# An antibody Fv on the helical face of a nucleoside 2-deoxyribosyltransferase

## The surface under the antibody

This antibody Fv covers a largely polar, strongly charged face of its target, a nucleoside 2-deoxyribosyltransferase from Pseudomonadota. Two helical stretches supplied most of that face, with nearby loops and the chain's C-terminal end at the edges. No binding was ever measured here: the structures and the effects on binding alike are computed predictions.

Target sequence: MFEIVEAGKGFYLASRASIPERSAQWRHLRDEKGWNIISTWIDEAGAGETACFGELWSRIKGEISGASCLLLYVEPDDFPLKGALVEVGLAMGEGIPIYVAAPGITLEGLTMRPLGSWVIHPTVTVFQSLDDALEAAAKHPGVRKVI

Starting antibody, heavy and light chains: VH: EVQLVQSGAEVKKPGASVKVSCKASGYNFKDYYLYWVRQAPGQGLEWIGEIFAYNGYSNFNEKFKSRATLTVDTSTSTAYLELSSLRSEDTAVYYCARTPKIRYWGQGTLVTVSS VL: DIQMTQSPSSLSASVGDRVTITCKASQNIYTNLAWFQQKPGKAPKGLIYSASNLESGVPSRFSGSGSGTDFTLTISSLQPEDFATYYCQQSFGFTDTFGQGTKVEIK

Computed backbone of the complex, before any changes:
Amino acid sequence: MFEIVEAGKGFYLASRASIPERSAQWRHLRDEKGWNIISTWIDEAGAGETACFGELWSRIKGEISGASCLLLYVEPDDFPLKGALVEVGLAMGEGIPIYVAAPGITLEGLTMRPLGSWVIHPTVTVFQSLDDALEAAAKHPGVRKVI
Amino acid sequence: EVQLVQSGAEVKKPGASVKVSCKASGYNFKDYYLYWVRQAPGQGLEWIGEIFAYNGYSNFNEKFKSRATLTVDTSTSTAYLELSSLRSEDTAVYYCARTPKIRYWGQGTLVTVSS
Amino acid sequence: DIQMTQSPSSLSASVGDRVTITCKASQNIYTNLAWFQQKPGKAPKGLIYSASNLESGVPSRFSGSGSGTDFTLTISSLQPEDFATYYCQQSFGFTDTFGQGTKVEIK
């Protein structure tokens, strides 16, 4: 049984923030396709700059705490992951589901290279496509906007 | 100024393929989705699909998924729609549009499929 | 999957009339609906996005309302340049769908 989340709760989308086109893709999903992505970093990365990264990370922590789930998007060229792994750790600490969209990535060995053994954690599910990860996220309340 | 300039009209026989181009200018091509929409003579608008120019992420109307291919060439800022196994009912004006699609449309490309 | 049904399919009106066009979705699309105007031989032009937000440069006589499955485009006082075909479009989730269109003609 899942807990009922409050209205307006959405999902936190994490990806490599240093790729501005990635944040543009996420803004499209939020603004054009009705996905309730609550990650505010997507409005700042590559479009302008934040004057205070400490404030940004405090805001990120609050956003993840309020999310129904976290979706991590990663492509082969995104490694090594940096801030995105911190976001995953915050979500894991909150006990919310984590969905990993890893197109083009084959997980190898006991340590699940190149992602890492953390993907074996019971709250983590890995998909080979963004669409499958979004479908999984859509099962949670608030992932799609109401009004 | 954002411009989307499409390739010229095409005449094709049933069973052939067509490749329509959409050359973009006036913006950073890789930051945006491109949509493809068609309109058969006297008919309404029909969404074919979309592609994100940076990484090729695409979604399709299920009706076209098996016959349509969307691609981009970032070096020329050009998007392409290829539609295969053409039928006479594929006769239409084909439009590209940039996100937000509310604002930016190409001029259209007439594709005629006739025996 | 998501079917969009517009009403009416055509209407005749005079300059100055209030015109109302409706669009119904086969399932909840929240506010993920846009309205477009198209004149013969031209590409569509966007009017309203997110059900109720007026696109920049669009006259204020155009307005949109609704959420869920029922949506309305209103032209408060019809002008000569408003005689055109109007389409709604949903963009919920993975795919888009247009309504079949509403032709607004001079009475």
């Amino acid at each position: 049984m899942f807990e009922i989340v409050e209205a307006g709760k959405g999902f936190y989308l994490a990806s490599r923030a240093s790729i501005p086109e990635r944040s543009a893709q996420w803004r499209h999903l939020r603004d054009e396709k009705g996905w309730n992505i609550i990650s505010t970093w997507i409005d700042e990365a590559g479009a302008g700059e934040t004057a205070c990264f400490g404030e940004l990370w405090s805001r990120i922590k609050g956003e993840i705490s309020g999310a129904s789930c976290l979706l991590l998007y990663v492509e082969p060229d995104d490694f090594p992951l940096k801030g995105a792994l911190v976001e995953v750790g915050l979500a894991m600490g909150e006990g919310i589901p984590i969905y990993v969209a890893a197109p083009g990535i084959t997980l190898e060995g006991l340590t699940m290279r190149p992602l890492g053994s953390w993907v074996i954690h019971p709250t983590v599910t890995v998909f080979q496509s963004l669409d499958d990860a979004l479908e999984a996220a859509a099962k949670h309340p608030g992932v799609r906007k109401v009004i | 100024e954002v411009q989307l300039v499409q390739s010229g009209a095409e005449v094709k026989k049933p069973g052939a393929s067509v490749k329509v181009s959409c050359k973009a200018s006036g913006y950073n091509f890789k930051d945006y989705y491109l949509y493809w929409v068609r309109q058969a003579p006297g008919q309404g608008l029909e969404w074919i699909g979309e592609i994100f120019a940076y990484n090729g992420y695409s979604n399709f109307n299920e009706k076209f998924k098996s016959r349509a291919t969307l691609t981009v060439d970032t070096s020329t800022s050009t998007a392409y729609l290829e539609l295969s196994s053409l039928r006479s009912e594929d006769t239409a004006v084909y439009y590209c549009a940039r996100t937000p699609k509310i604002r930016y449309w190409g001029q259209g490309t007439l594709v005629t499929v006739s025996s | 999957d998501i079917q969009m049904t517009q009403s009416p399919s055509s209407l005749s009106a005079s300059v100055g009339d209030r015109v109302t066009i409706t669009c119904k979705a086969s399932q909840n699309i929240y506010t993920n609906l846009a309205w477009f105007q198209q004149k013969p031989g031209k590409a569509p032009k966007g009017l309203i996005y997110s059900a109720s937000n007026l696109e920049s440069g669009v006259p204020s006589r155009f307005s949109g309302s609704g959420s869920g499955t029922d949506f309305t485009l209103t032209i408060s006082s019809l002008q000569p340049e408003d005689f055109a075909t109007y389409y709604c479009q949903q963009s919920f989730g993975f795919t888009d769908t247009f309504g079949q269109g509403t032709k607004v003609e001079i009475k």

Residues are numbered sequentially along each chain. In the starting model, the heavy chain lay along the target helix running from Glu21 to Lys33 and reached Asp131 on the second helix. Heavy Glu50 and light Asp96 both formed salt bridges with target Lys33. The light chain covered Gly34, Trp35 and the C-terminal residues Arg144 to Val146. One feature looked awkward: heavy Asp31 sat close to target Glu21, acid beside acid.

Each mutant below was built on the current lead, which at first was the starting design, and replaced it only if it ranked ahead.

## The third light-chain loop and the heavy-chain residues across from it

The first mutant, heavy p.Tyr54Trp/light p.Phe92Trp/light p.Gly93Trp, had a far lower predicted affinity for the target than the current lead, which therefore stayed in place. Heavy Tyr54 had packed against target Ile19 and Glu21, and light Phe92 against Arg144, while light Gly93 paired backbone to backbone with Lys33. The mutant's model was too uncertain to show what replaced these contacts. Three bulky indoles at once may simply have been too large for the space, though the trial cannot say which mattered most.

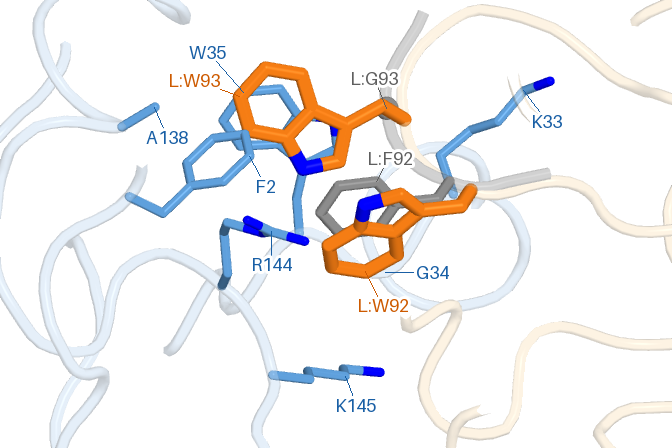
Light p.Phe92Trp/p.Gly93Trp near target Lys33, Gly34, Trp35 and Arg144, with the old side chains in gray, the new ones in orange and the target's residues in blue. Here and below, any dashes link polar atoms that lie close in one sampled model; the description keeps to bonds found in a majority of the models.

Relative to the current lead, heavy p.Tyr35Leu/p.Phe52Tyr with light p.Gly93Ile was predicted to make the interaction neither stronger nor weaker, and the lead was kept. Light Ile93 retained the backbone pairing with target Lys33 and added packing on Trp35 and Arg144. Heavy Tyr52 still covered Glu21 and Gln25 and gained a hydrogen bond to the backbone of Glu21. Heavy Leu35 lost the slight contact Tyr35 had made with His28 and Lys33. The modest gains probably offset small losses.

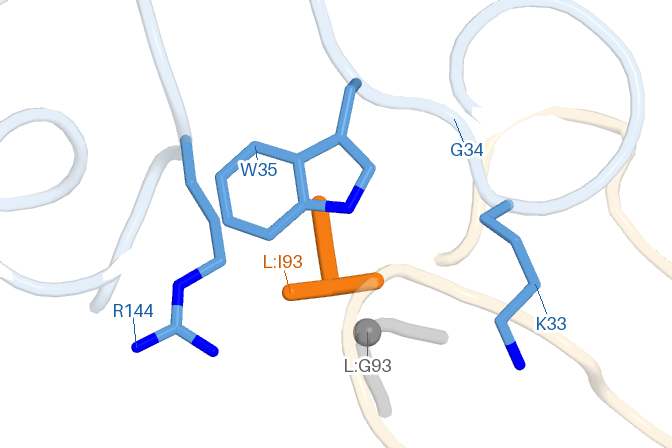
Light p.Gly93Ile near target Lys33, Gly34, Trp35 and Arg144.

Think of heavy p.Tyr54Leu/p.Tyr57Asp with light p.Phe94Leu as, by prediction, a severe downgrade to binding; the lead did not change. Heavy Tyr57 had packed on target Leu130 and Asp131 and hydrogen-bonded to Asp131, while light Phe94 had spread over Trp35, Asp131, Leu134 and Glu135. No dependable contacts could be read from the new model. Heavy Asp57 would have put a negative charge near target Asp131, a likely source of repulsion, but two aromatic side chains were lost in the same step.

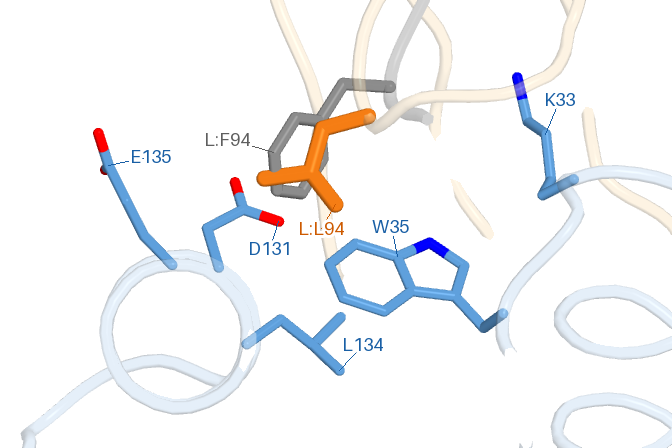
Light p.Phe94Leu near target Trp35, Asp131, Leu134 and Glu135.

If you make heavy p.Phe52His together with light p.Gly93Gln/p.Phe94Lys in this binder, predicted binding to the target goes down by a wide margin, so the lead stood. Light Lys94 faced two target acids, Asp131 and Glu135, which might have seemed inviting. Any such attraction probably did not repay the loss of Phe94's packing. The interface was again poorly resolved, and the three substitutions cannot be separated.

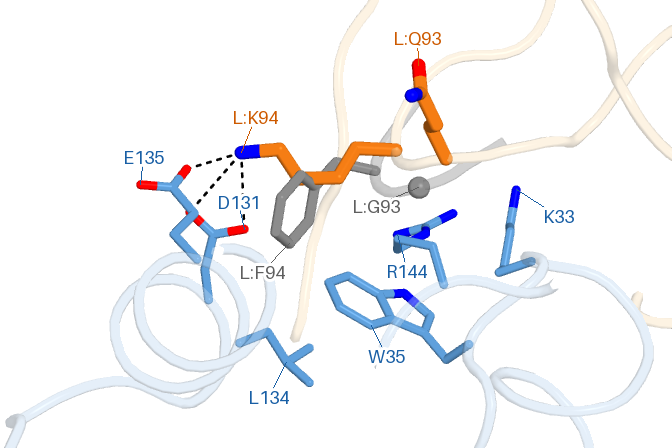
Light p.Gly93Gln/p.Phe94Lys near target Lys33, Trp35, Asp131, Glu135 and Arg144.

In the light p.Phe92Trp mutant, the interaction with the target was predicted to be plainly weakened, and the lead was retained. This was a single substitution, so the effect belongs to position 92. Phe92 had packed on target Arg144; the position of Trp92 could not be modelled with confidence. Both residues are aromatic, so the larger size of tryptophan is the likelier problem.

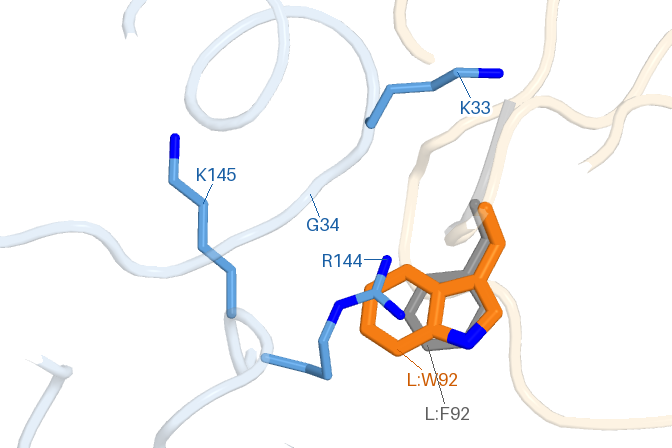
Light p.Phe92Trp near target Lys33, Gly34, Arg144 and Lys145.

## The heavy-chain edge over target Glu21 and Asp31

The mutant heavy p.Asp31Leu/p.Gly56Ser/p.Lys101Tyr had a far higher predicted affinity than the current lead and became the new lead. Heavy Leu31 packed on target Glu21 and Ala24, where Asp31 had set one negative charge against another. Heavy Tyr101 gave up Lys101's salt bridge with target Glu32, but packed on and hydrogen-bonded to target Asp31. Residue 56 made no lasting contact in either form. Relief of the charge clash is a reasonable explanation, though the three substitutions were never tested apart.

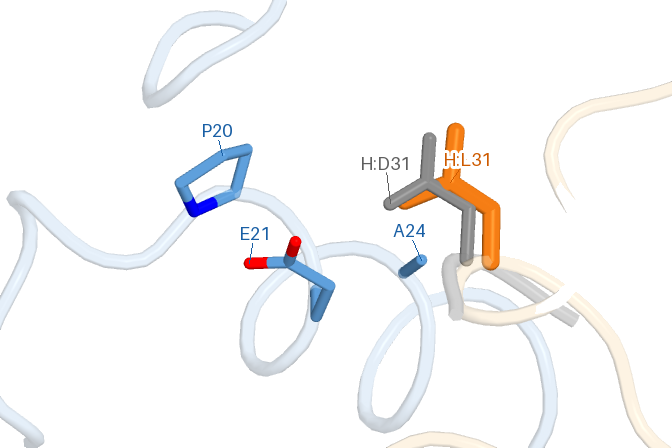
Heavy p.Asp31Leu near target Pro20, Glu21 and Ala24.

## The light-chain loops around target Glu32 and Gly34

Relative to this new lead, heavy p.Leu34Ile with light p.Tyr30Gly/p.Asn32Tyr was predicted to leave the interaction neither stronger nor weaker, and it was not carried forward. Light Tyr30 had packed on target Arg144, whereas Gly30 made only passing contact with Val146 and Ile147. Light Asn32 had hydrogen-bonded to the backbone of Gly34; Tyr32 packed on Asp31, Glu32 and Gly34 instead. Heavy residue 34 did not touch the target in either form. The new packing may have paid for the lost contacts.

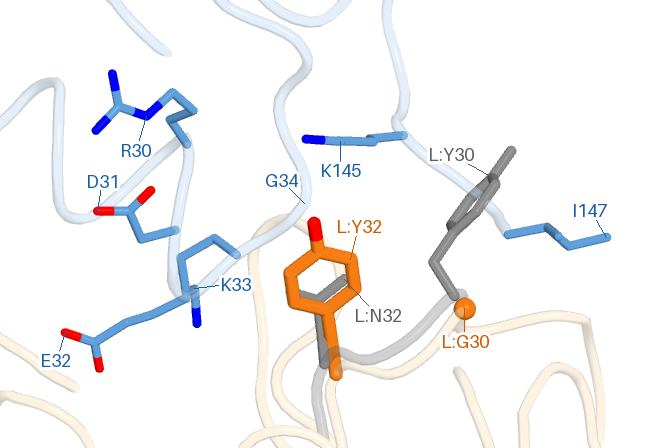
Light p.Tyr30Gly/p.Asn32Tyr near target Asp31, Glu32, Gly34, Lys145 and Ile147.

Think of light p.Ser91Val, a single substitution, as a predicted downgrade of large size; the lead remained. Ser91 had hydrogen-bonded to target Glu32, to both its side chain and its backbone, while its own backbone bonded to Lys33. Val91 made only faint contact with those residues, and the neighboring Gly93 lost its backbone pairing with Lys33. Valine's side chain cannot form hydrogen bonds, which probably explains much of the loss.

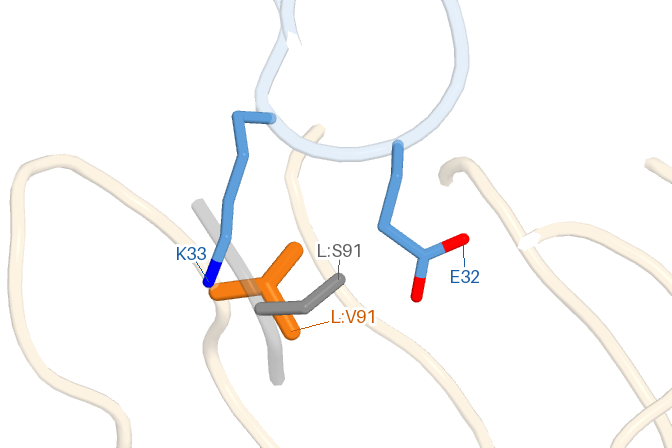
Light p.Ser91Val near target Glu32 and Lys33.

If you make heavy p.Asn55Thr with light p.Phe92Gly/p.Phe94Leu, predicted binding goes down steeply, and here too the lead was unchanged. Heavy Asn55 had hydrogen-bonded to target Gln25 and Glu75. Light Phe92 had packed on Gly34 and Arg144, and Phe94 on Trp35 and the second helix. The model offered no reliable replacement contacts. Losing two aromatic rings from one loop probably hurt, but the share due to Thr55 is unknown.

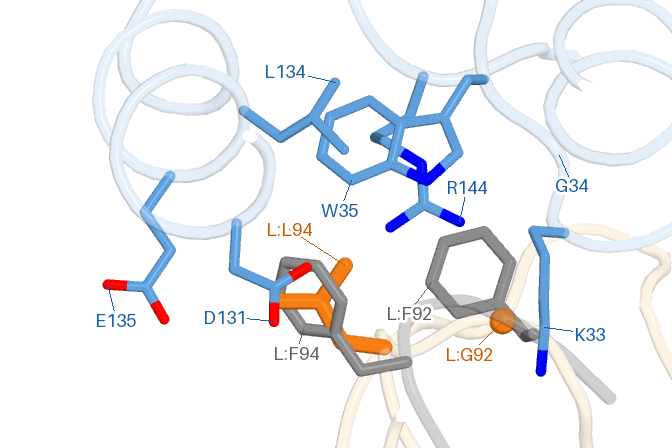
Light p.Phe92Gly/p.Phe94Leu near target Gly34, Trp35, Asp131, Leu134 and Arg144.

## Both chains along the target helices

In the heavy p.Leu31Glu/p.Phe52Leu, light p.Phe94Gly mutant, the interaction with the target was predicted to be greatly weakened, and the lead held. Heavy Leu31 and Phe52 had both packed on target Glu21, with Ala24 and Gln25 alongside. Heavy Glu31 restored a negative charge near Glu21, which probably contributed. The uncertain model and the simultaneous loss of two aromatic residues prevent a firmer assignment.

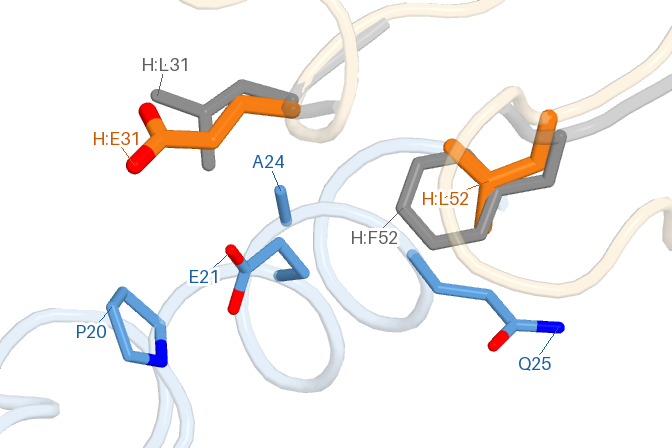
Heavy p.Leu31Glu/p.Phe52Leu near target Pro20, Glu21, Ala24 and Gln25.

Light p.Asn32Asp/p.Ser91Trp/p.Phe92Ile had a plainly lower predicted affinity than the current lead, which stayed. Asp32 formed a salt bridge with target Lys145, and Ile92 packed on Gly34, Lys145 and Val146. Trp91 hydrogen-bonded to the backbone of Asp31 and still packed on Glu32, but Ser91's hydrogen bonds to Glu32 and Lys33 were gone. Heavy Asn59 also lost its hydrogen bond to Asp131. With contacts both won and lost, the model does not clearly explain the ranking.

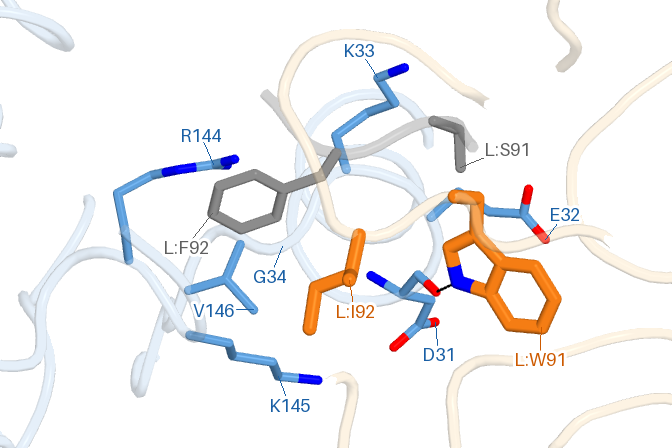
Light p.Ser91Trp/p.Phe92Ile near target Asp31, Glu32, Gly34, Arg144 and Lys145.

Relative to the current lead, light p.Asn32Tyr alone was predicted to make the interaction plainly weaker, and it was set aside. Tyr32 made many contacts: packing on target Asp31, Glu32, Gly34 and Lys145, and hydrogen bonds to Lys145 and the backbone of Arg30. Elsewhere, light Tyr30 moved from Arg144 to Val146, and heavy Asn59 and Thr99 lost hydrogen bonds to Asp131 and His28. Two large tyrosines at light positions 30 and 32 may have crowded each other.

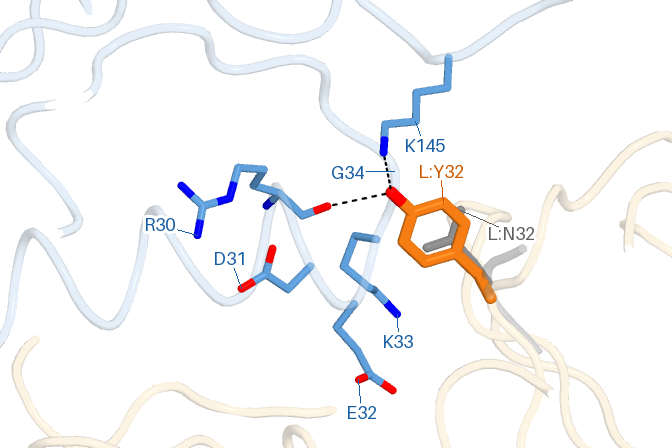
Light p.Asn32Tyr near target Arg30, Asp31, Glu32, Gly34 and Lys145.

Think of heavy p.Tyr33Met/p.Phe52Leu/p.Tyr57Phe as a large predicted downgrade to binding; the lead was kept. Tyr33 had packed on target Gln25 and His28, and Tyr57 had paired packing on Leu130 with a hydrogen bond to Asp131. Phe57 could keep the ring but not that hydrogen bond, a probable cost. The new interface was not modelled reliably, and the three effects remain entangled.

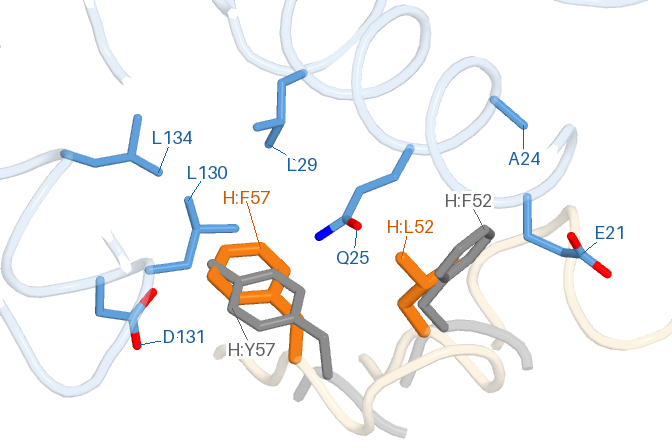
Heavy p.Phe52Leu/p.Tyr57Phe near target Glu21, Gln25, Leu130 and Asp131.

If you make heavy p.Tyr54Phe/p.Tyr101Gln with light p.Ser91Val, predicted binding goes down sharply, and the lead was not replaced. Light p.Ser91Val had already been very costly by itself, so it could account for much of the drop. Heavy Tyr54 had packed on target Ile19 and Glu21, and Tyr101 had contacted Asp31, but the contribution of either substitution cannot be read from this trial.

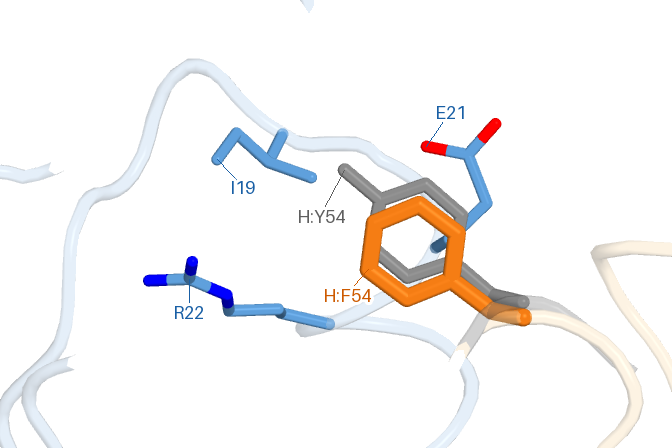
Heavy p.Tyr54Phe near target Ile19, Glu21 and Arg22.

## The first light-chain loop and the third heavy-chain loop

In the heavy p.Thr99Ser, light p.Tyr30Gly/p.Asn32Tyr mutant, the interaction with the target was predicted to be plainly strengthened, and this mutant became the current lead. Light Tyr32 packed on target Glu32, Gly34 and Lys145 beside a small Gly30, which may have eased the crowding. Heavy Tyr35 gained a hydrogen bond to Glu32, and heavy Tyr101 packed on Glu32 and bonded to it through its backbone. Ser99 lost Thr99's hydrogen bond to His28, so its own contribution is unclear.

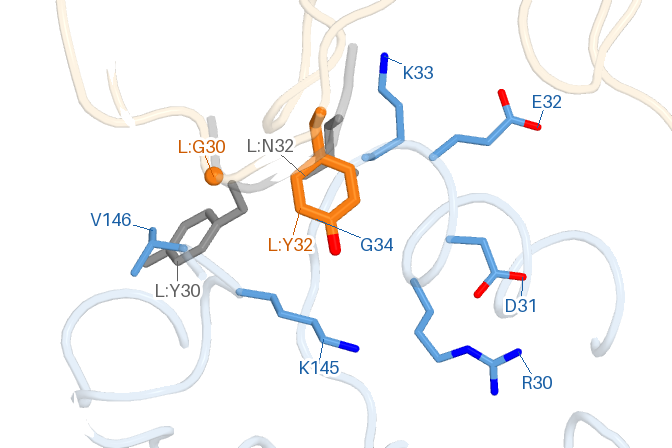
Light p.Tyr30Gly/p.Asn32Tyr near target Glu32, Gly34, Lys145 and Val146.

The mutant heavy p.Phe52Leu/p.Tyr101Leu with light p.Tyr32Phe had a far lower predicted affinity than the current lead, which was retained. Light Phe32 kept the packing on target Glu32, Gly34 and Lys145. Heavy Leu52 kept Gln25 but lost Glu21, and heavy Leu101 lost its steady contact with the target altogether. Replacing two aromatic residues with smaller leucine probably thinned the heavy-chain interface.

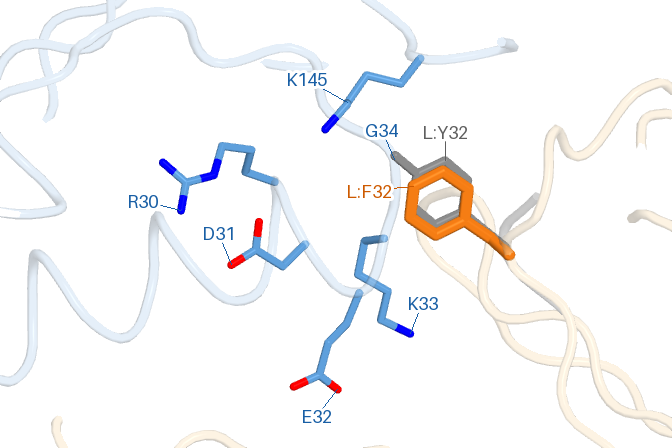
Light p.Tyr32Phe near target Glu32, Lys33, Gly34 and Lys145.

Relative to the current lead, heavy p.Ile102Tyr was predicted to make the interaction plainly stronger, and it was carried forward. Neither Ile102 nor Tyr102 made lasting contact with the target. Instead, neighboring heavy Tyr101 gained a hydrogen bond to the backbone of target Asp31, and light Gly93 gained one from its backbone to Trp35. The benefit therefore appears indirect, and the contacts do not show how it arose.

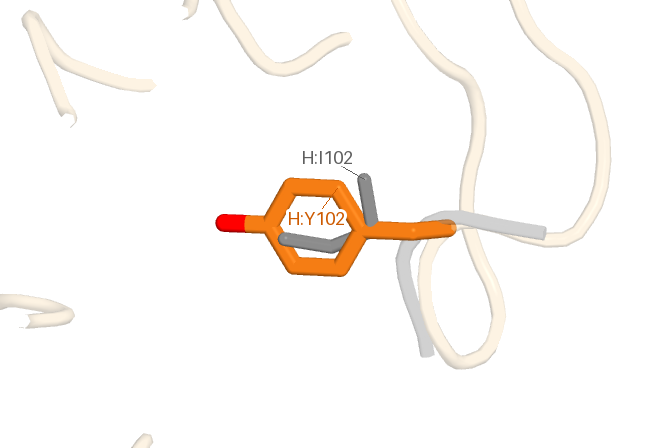
Heavy p.Ile102Tyr, with no target residue close enough to be drawn.

This last mutant was the best overall, predicted to bind far more strongly than the starting design.

Final antibody, heavy and light chains: VH: EVQLVQSGAEVKKPGASVKVSCKASGYNFKLYYLYWVRQAPGQGLEWIGEIFAYNSYSNFNEKFKSRATLTVDTSTSTAYLELSSLRSEDTAVYYCARSPYYRYWGQGTLVTVSS VL: DIQMTQSPSSLSASVGDRVTITCKASQNIGTYLAWFQQKPGKAPKGLIYSASNLESGVPSRFSGSGSGTDFTLTISSLQPEDFATYYCQQSFGFTDTFGQGTKVEIK

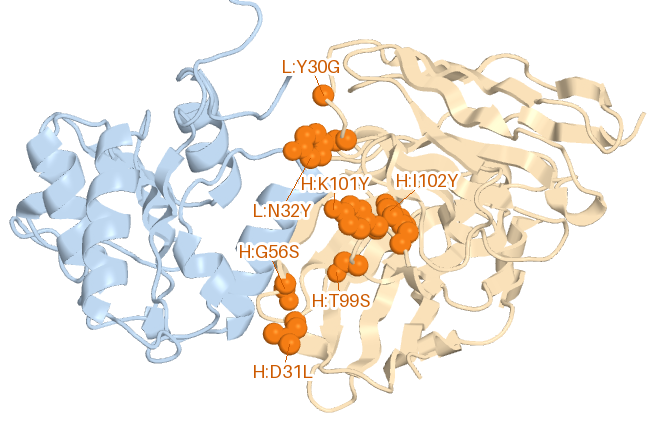
The whole final complex, with the target in pale blue, the antibody in pale orange and the side chains that differ from the start as orange spheres.

## What this target wants from a binder

The predictions favor aromatic side chains where the heavy chain meets the target helices. Heavy Tyr33, Phe52, Tyr54 and Tyr57 carry much of that contact. Tyrosine was tolerated at 52, while every mutant with leucine or histidine there fell far behind, always alongside other substitutions. Heavy 31 is best kept free of negative charge near target Glu21; leucine is favored there, and tyrosine at 101, though neither was tested alone.

On the light chain, the clearest requirement is a small, hydrogen-bonding serine at 91, since valine alone was very costly. Phenylalanine is favored at 92, where tryptophan alone was worse, and at 94, where leucine, lysine and glycine appeared only in much weaker mutants. Position 93 may accept isoleucine, provided its backbone still pairs with target Lys33. Tyrosine at 32 seems to need a small partner at 30. Heavy Glu50 and light Asp96 were never varied, but their salt bridges with Lys33 persisted in the final model and are sensible to keep.

The predictions advise against adding acids beside target Glu21 or Asp131, and against trading aromatic contacts for a single new charge. They also leave room for residues such as heavy Tyr102, which may help without touching the target.